The target is the 16 kDa beta-galactoside-binding lectin-like protein of Hemicordylus capensis.

Target sequence: MQHRLTATGLNIHLENGFQLRGSILPDAKDFLVDLGKDPDNIGLRFHVHFASDDAMMNTVVCNSKQDGVWGEEAKTSLFPFQRGSRVKIIFSFHSSNLMVKVEEAPEMVRVRGTPARPKLIEGSFLKLDPLGVVATHYPSQWNLEVYFFNRMGLKAIQYFSVEGDFKIKGLKYIGSSLLV

Starting binder sequence: MSRYVASLTQERLSPNTVRFTERLVEISTGEVHEREVIITANDPETFARVVREMRRALLRDLLRRLRR

Every structure and binding outcome here is a computational prediction, and none comes from an experiment.

With p.Thr46Arg in the binder's helix, predicted binding comes out far weaker than for the parent sequence, here the starting design. Thr46 lies against the target's Ile168 and hydrogen-bonds to its backbone. With arginine, the binder can no longer be placed with confidence, so the new contacts are unknown. A long, charged side chain plausibly does not fit where a compact hydroxyl-bearing one does. Threonine stays.

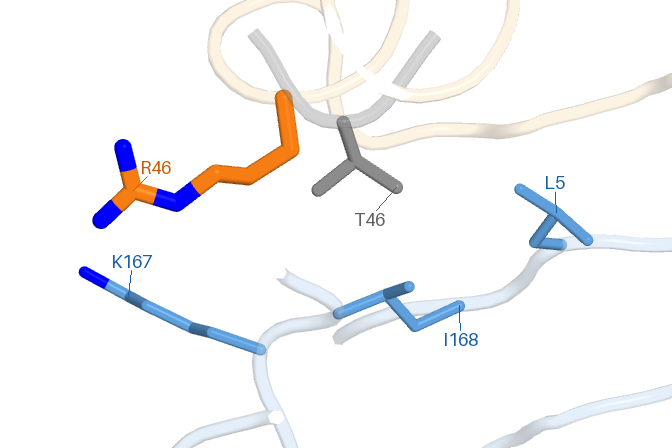
The p.Thr46Arg change is shown near target Leu5, Lys167 and Ile168, with the old side chain gray, the new one orange and target residues blue. Dashes in these pictures mark polar contacts in a single prediction; the text goes by what most predictions agree on, which may be fewer bonds.

For the binder carrying p.Ile38Lys, the predicted association with the target is on par with that of the parent sequence. This residue, in the binder's third strand, pairs backbone to backbone with target Thr8 both before and after. Such a hydrogen bond does not use the side chain, which may explain the indifference. The change is not kept.

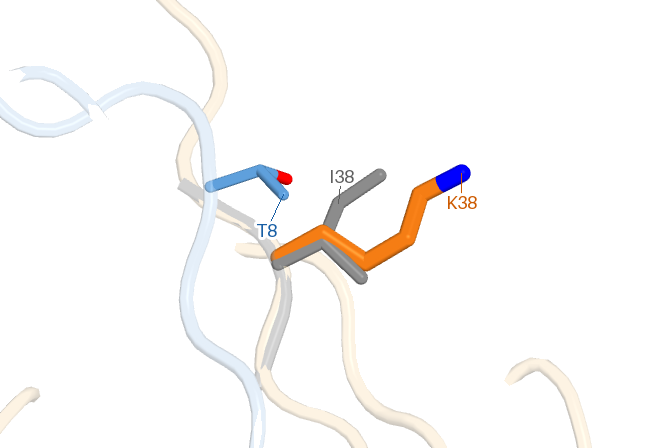
The p.Ile38Lys change is shown with target Thr8.

The p.Asp61Ser form of the binder is predicted to grip the target more tightly. Asp61, in the helix, hydrogen-bonds to target Ser177, whereas serine only grazes target Leu179. These contacts do not explain the gain, although shedding a charge beside the target's largely nonpolar tail could help. This variant becomes the parent sequence.

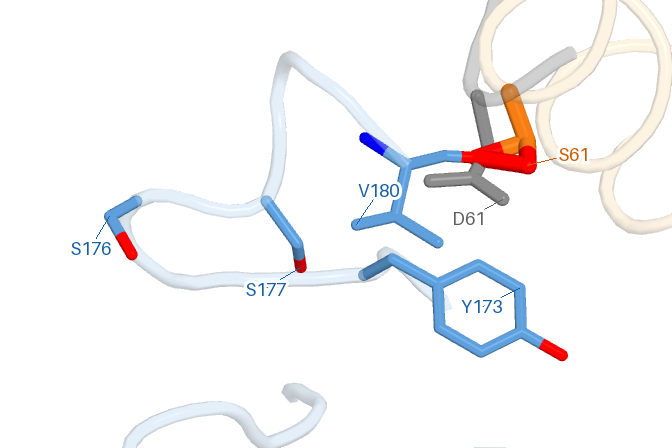
The p.Asp61Ser change is shown with target Tyr173, Ser176, Ser177 and Val180.

The p.Met54Thr variant probably binds the target better, according to the prediction. In the helix, Met54 rests against target Leu10 and Tyr173. Threonine gives up Leu10 but stays against Tyr173 and adds a hydrogen bond to it, a likely source of the improvement. Elsewhere, binder Val50 reaches target Leu171, and binder Glu53 moves from target Gly170 to Lys172 and Tyr173. Binder Glu45 loses its salt bridge to target Lys167, and binder Arg49 no longer leans on target Lys169. The change joins Ser61 in the parent sequence.

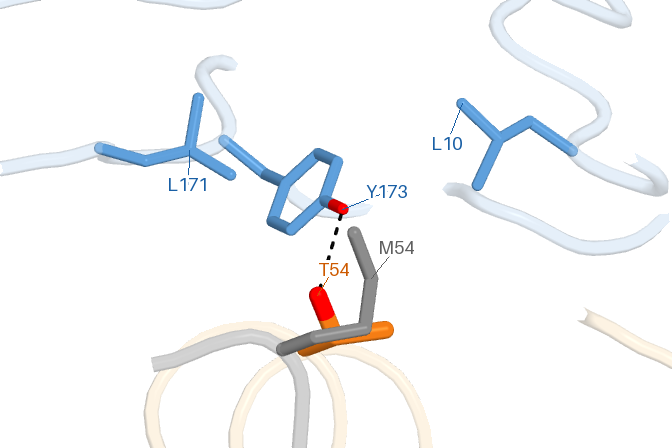
The p.Met54Thr change is shown with target Leu10, Leu171 and Tyr173.

With p.Arg49Ile, computed binding comes out stronger than for the parent sequence. Arg49, also helical, hydrogen-bonds to the backbone of target Lys169, while isoleucine lies against Lys169 and Gly170. Removing a positive charge beside a lysine and offering a nonpolar surface may both help. Binder Glu45 now touches target Lys167 and forms salt bridges to both lysines, though binder Glu53 loses target Lys172 and Tyr173. Ile49 is carried forward with Thr54 and Ser61.

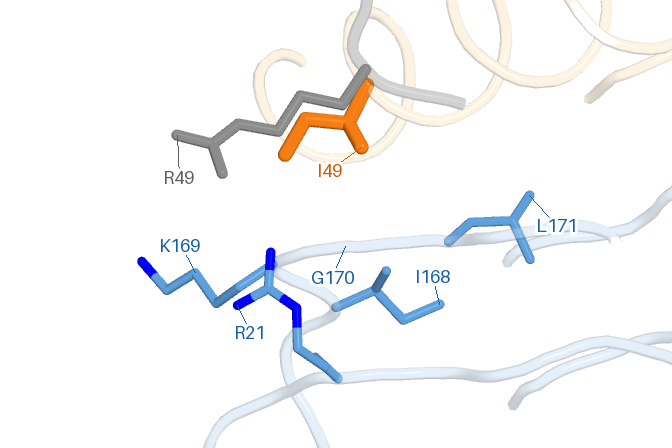
The p.Arg49Ile change is shown with target Arg21, Ile168, Lys169, Gly170 and Leu171.

For the binder carrying p.Ala41Ser, the modelled association matches that of the parent sequence. Both residues, in the third strand, sit against target Leu5, and serine adds a hydrogen bond to the backbone of target Arg4. A new hydrogen bond often just replaces one to water, which may be why it brings no clear gain. Alanine stays.

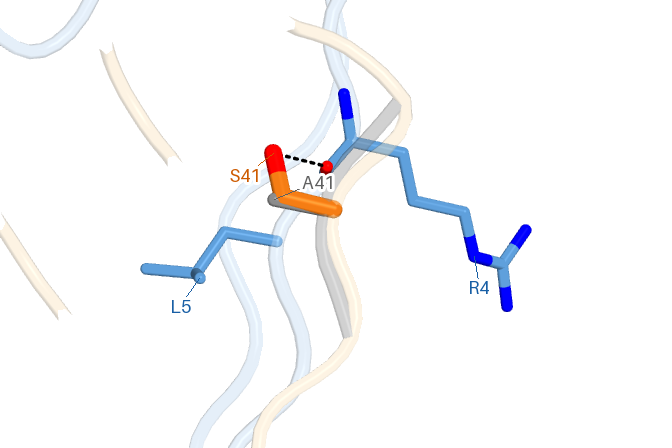
The p.Ala41Ser change is shown with target Arg4 and Leu5.

The p.Thr40Val form is expected to hold the target about as tightly as the parent sequence. Valine preserves the strand's backbone pairing with target Thr6 and adds contact with target His3. In the adjoining loop, however, binder Asn42 loses its contact with His3 and backbone hydrogen bonds to target Gln2 and Arg4. Gain and loss may cancel, and threonine is retained.

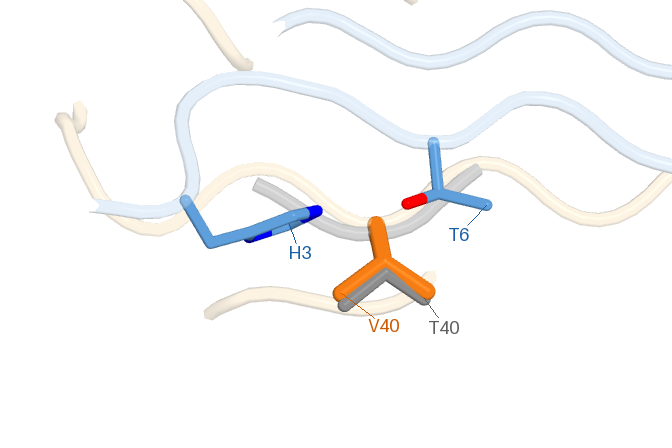
The p.Thr40Val change is shown with target His3 and Thr6.

The p.Glu45Asp variant is predicted to bind about equally well. In the helix, Glu45 touches target Lys167 and forms salt bridges with it and Lys169. The shorter aspartate keeps only the Lys167 bridge, so the second bridge seems to add little. The parent sequence is unchanged.

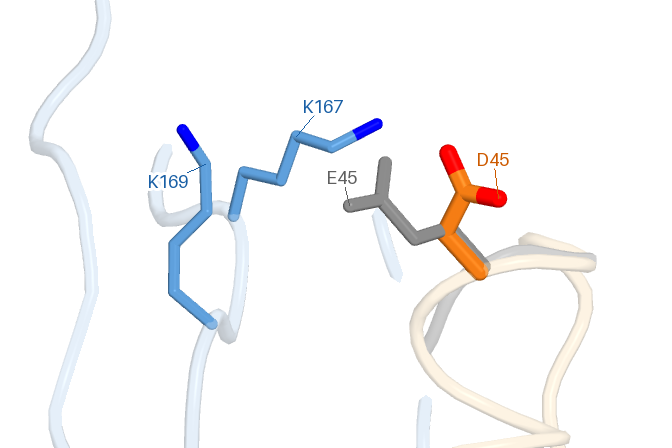
The p.Glu45Asp change is shown with target Lys167 and Lys169.

With p.Asp43Phe, predicted binding comes out about equal to that of the parent sequence. Asp43, in the binder's loop, touches target His3 and forms a salt bridge to target Lys167. Phenylalanine trades the bridge for contact with target Met1, and binder Arg65 meets target Leu179. Meanwhile, binder Glu45 loses its close packing with Lys167 and its bridge to target Lys169, and binder Thr46 loses its hydrogen bond to target Ile168. The new nonpolar contact may offset these losses, but the change is not adopted.

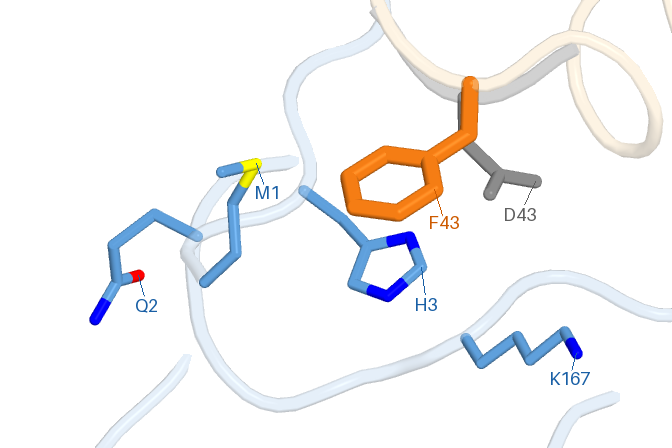
The p.Asp43Phe change is shown with target Met1, Gln2, His3 and Lys167.

For the binder carrying p.Arg64Gln, the computed association is level with that of the parent sequence. Arg64, late in the helix, only brushes target Ser177 and Leu178, whereas glutamine hydrogen-bonds to the Leu178 backbone. Binder Ser61 also gains a hydrogen bond to the backbone of target Val180, and binder Arg65 contacts target Leu179. The target's tail may be too mobile for these additions to count. Arginine remains.

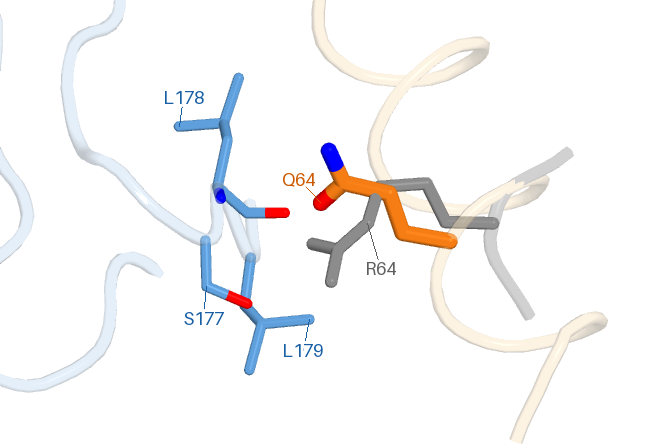
The p.Arg64Gln change is shown with target Ser177, Leu178 and Leu179.

The p.Asp43Asn form grips the target about as tightly as the parent sequence in the model. The neutral amide keeps the contact with target His3 but loses the salt bridge to target Lys167. Binder Glu45 also loses its packing against Lys167 and its bridge to target Lys169. As with phenylalanine, the charge at this loop position appears dispensable. The change is set aside.

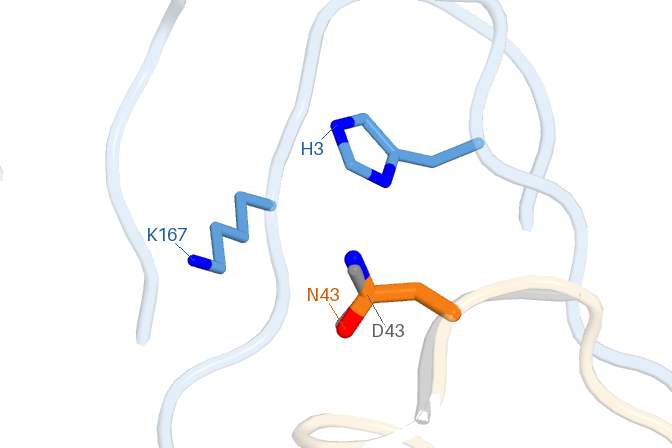
The p.Asp43Asn change is shown with target His3 and Lys167.

The p.Thr54Val variant probably binds worse, by prediction. Valine has nearly the shape of threonine and still lies against target Tyr173, but it lacks the hydroxyl needed for the hydrogen bond. The comparison suggests that this bond matters. Three other contacts also go: binder Val37 with target Leu10, the salt bridge from binder Asp43 to target Lys167, and the hydrogen bond from binder Thr46 to target Ile168. Thr54 is kept.

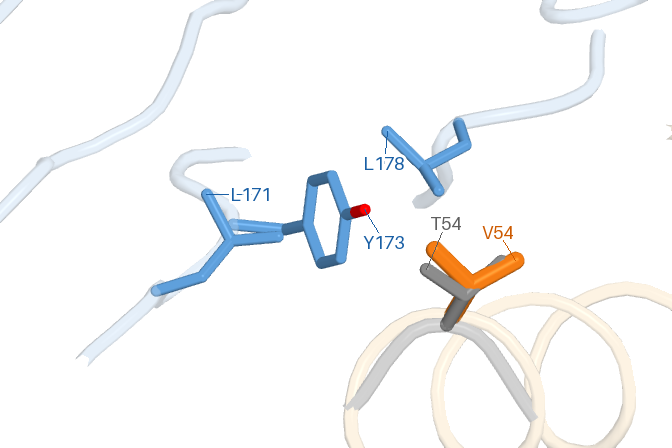
The p.Thr54Val change is shown with target Leu171, Tyr173 and Leu178.

With p.Ile38Asp, modelled binding comes out much the same as for the parent sequence. The backbone pairing with target Thr8 persists. Nonpolar, positive and negative side chains all fare alike here, consistent with a position that contributes through its main chain. Isoleucine stays.

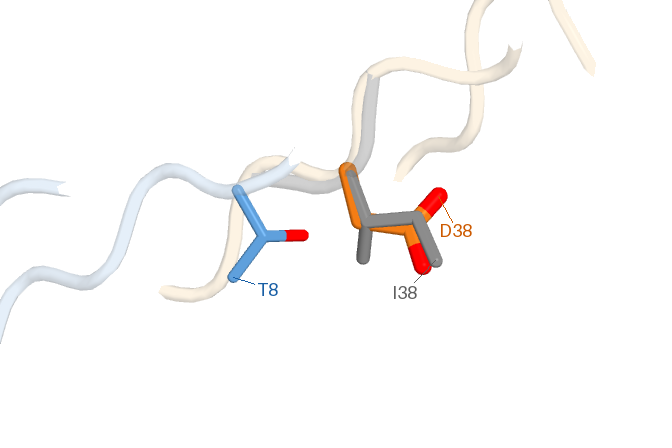
The p.Ile38Asp change is shown with target Thr8.

For the binder carrying p.Arg64Met, the predicted association is on par with that of the parent sequence. Like arginine, methionine only skims target Ser177 and Leu178, adding a light touch on Ser176. The contacts of binder Ser61 with target Val180 and binder Arg65 with target Leu179 appear again, still without evident benefit. The change is not carried forward.

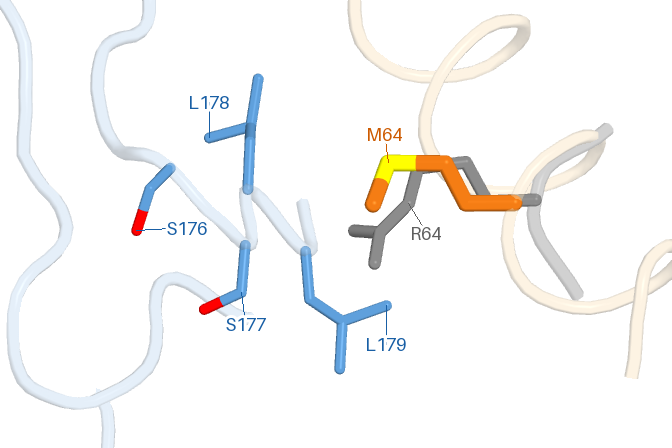
The p.Arg64Met change is shown with target Ser176, Ser177, Leu178 and Leu179.

The p.Glu45Gln form is computed to grip the target about as firmly as the parent sequence. A hydrogen bond to target Lys167 replaces glutamate's packing there and its salt bridges to Lys167 and Lys169. A polar partner for Lys167 seems to be enough, with or without a charge. Glutamate is retained.

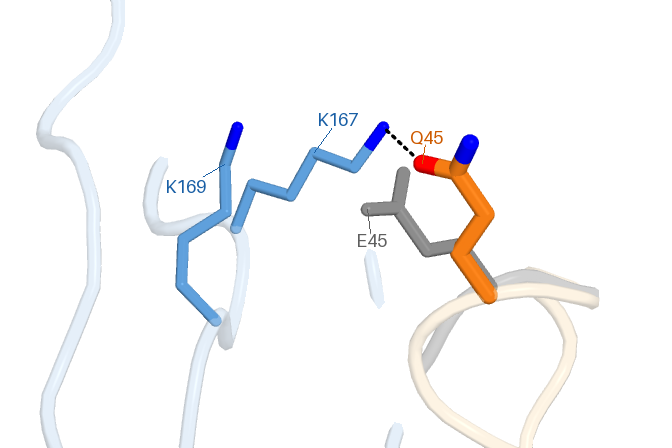
The p.Glu45Gln change is shown with target Lys167 and Lys169.

The p.Thr54Leu variant is expected to bind the target worse. Where threonine touches and hydrogen-bonds to target Tyr173, leucine finds no stable contact. Binder Thr46 also loses its hydrogen bond to target Ile168, and binder Val50 loses target Leu171. Methionine, valine and leucine all trail threonine, suggesting that the site prefers a small hydroxyl-bearing residue to a nonpolar one. The parent sequence stands.

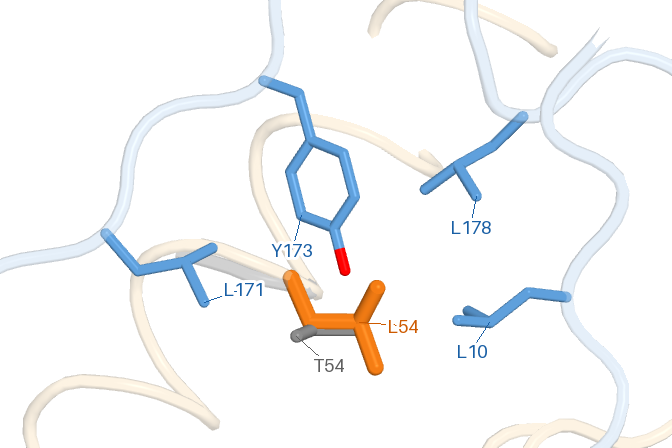
The p.Thr54Leu change is shown with target Leu10, Leu171, Tyr173 and Leu178.

With p.Arg64Tyr, predicted binding comes out about equal to that of the parent sequence. Tyrosine rests against target Ser177 and Leu179, replacing arginine's faint contacts with Ser177 and Leu178. Binder Ser61 again reaches the backbone of target Val180, and binder Arg65 touches Leu179. Even an aromatic ring appears to gain little from this tail, and the change is not kept.

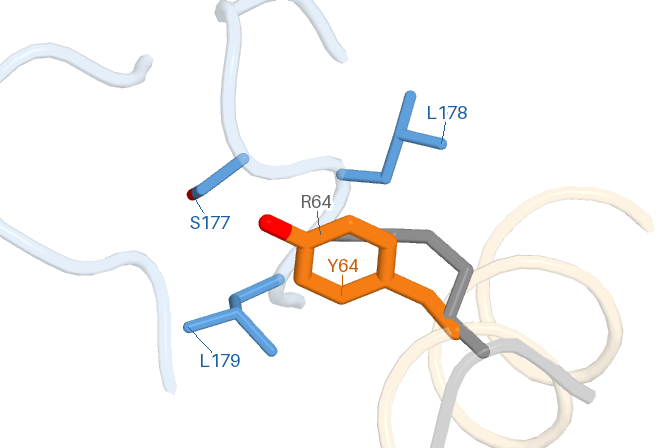
The p.Arg64Tyr change is shown with target Ser177, Leu178 and Leu179.

The best design overall combines p.Asp61Ser, p.Met54Thr and p.Arg49Ile. It is predicted to bind far better than the starting design, with a confidently modelled interface.

Final binder sequence: MSRYVASLTQERLSPNTVRFTERLVEISTGEVHEREVIITANDPETFAIVVRETRRALLRSLLRRLRR

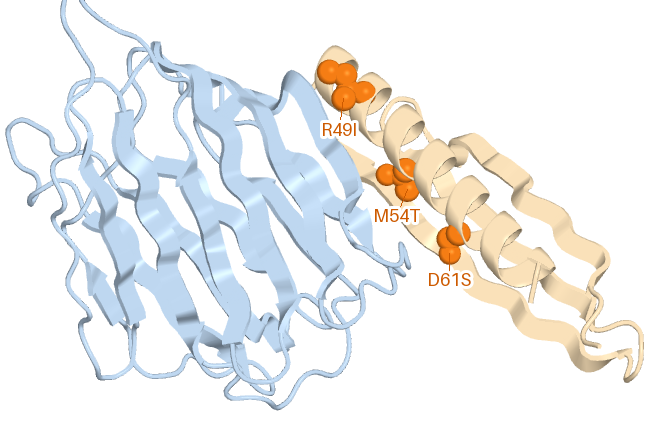
The final complex is shown with the target pale blue, the binder pale orange and the side chains that differ from the start as orange spheres.

The predictions favor a binder whose strand and loop pair with the target's backbone, with binder residues 38, 40 and 42 meeting target Thr8, Thr6 and Arg4. Nonpolar binder residues Val37, Ile39, Ala41 and Val50 cover target Leu10, Ala7, Leu5 and Leu171. Along the binder's helix, the favored choices are compact threonine at 46 against target Ile168, nonpolar isoleucine at 49 beside target Lys169, threonine at 54 to hydrogen-bond with target Tyr173, and serine over aspartate at 61.

Binder positions 38, 40, 41, 43, 45 and 64 tolerate the substitutions tried, and extra contacts with the target's tail from position 64 bring no predicted gain. The predictions argue against arginine at 49, against nonpolar side chains at 54 and, most strongly, against arginine at 46.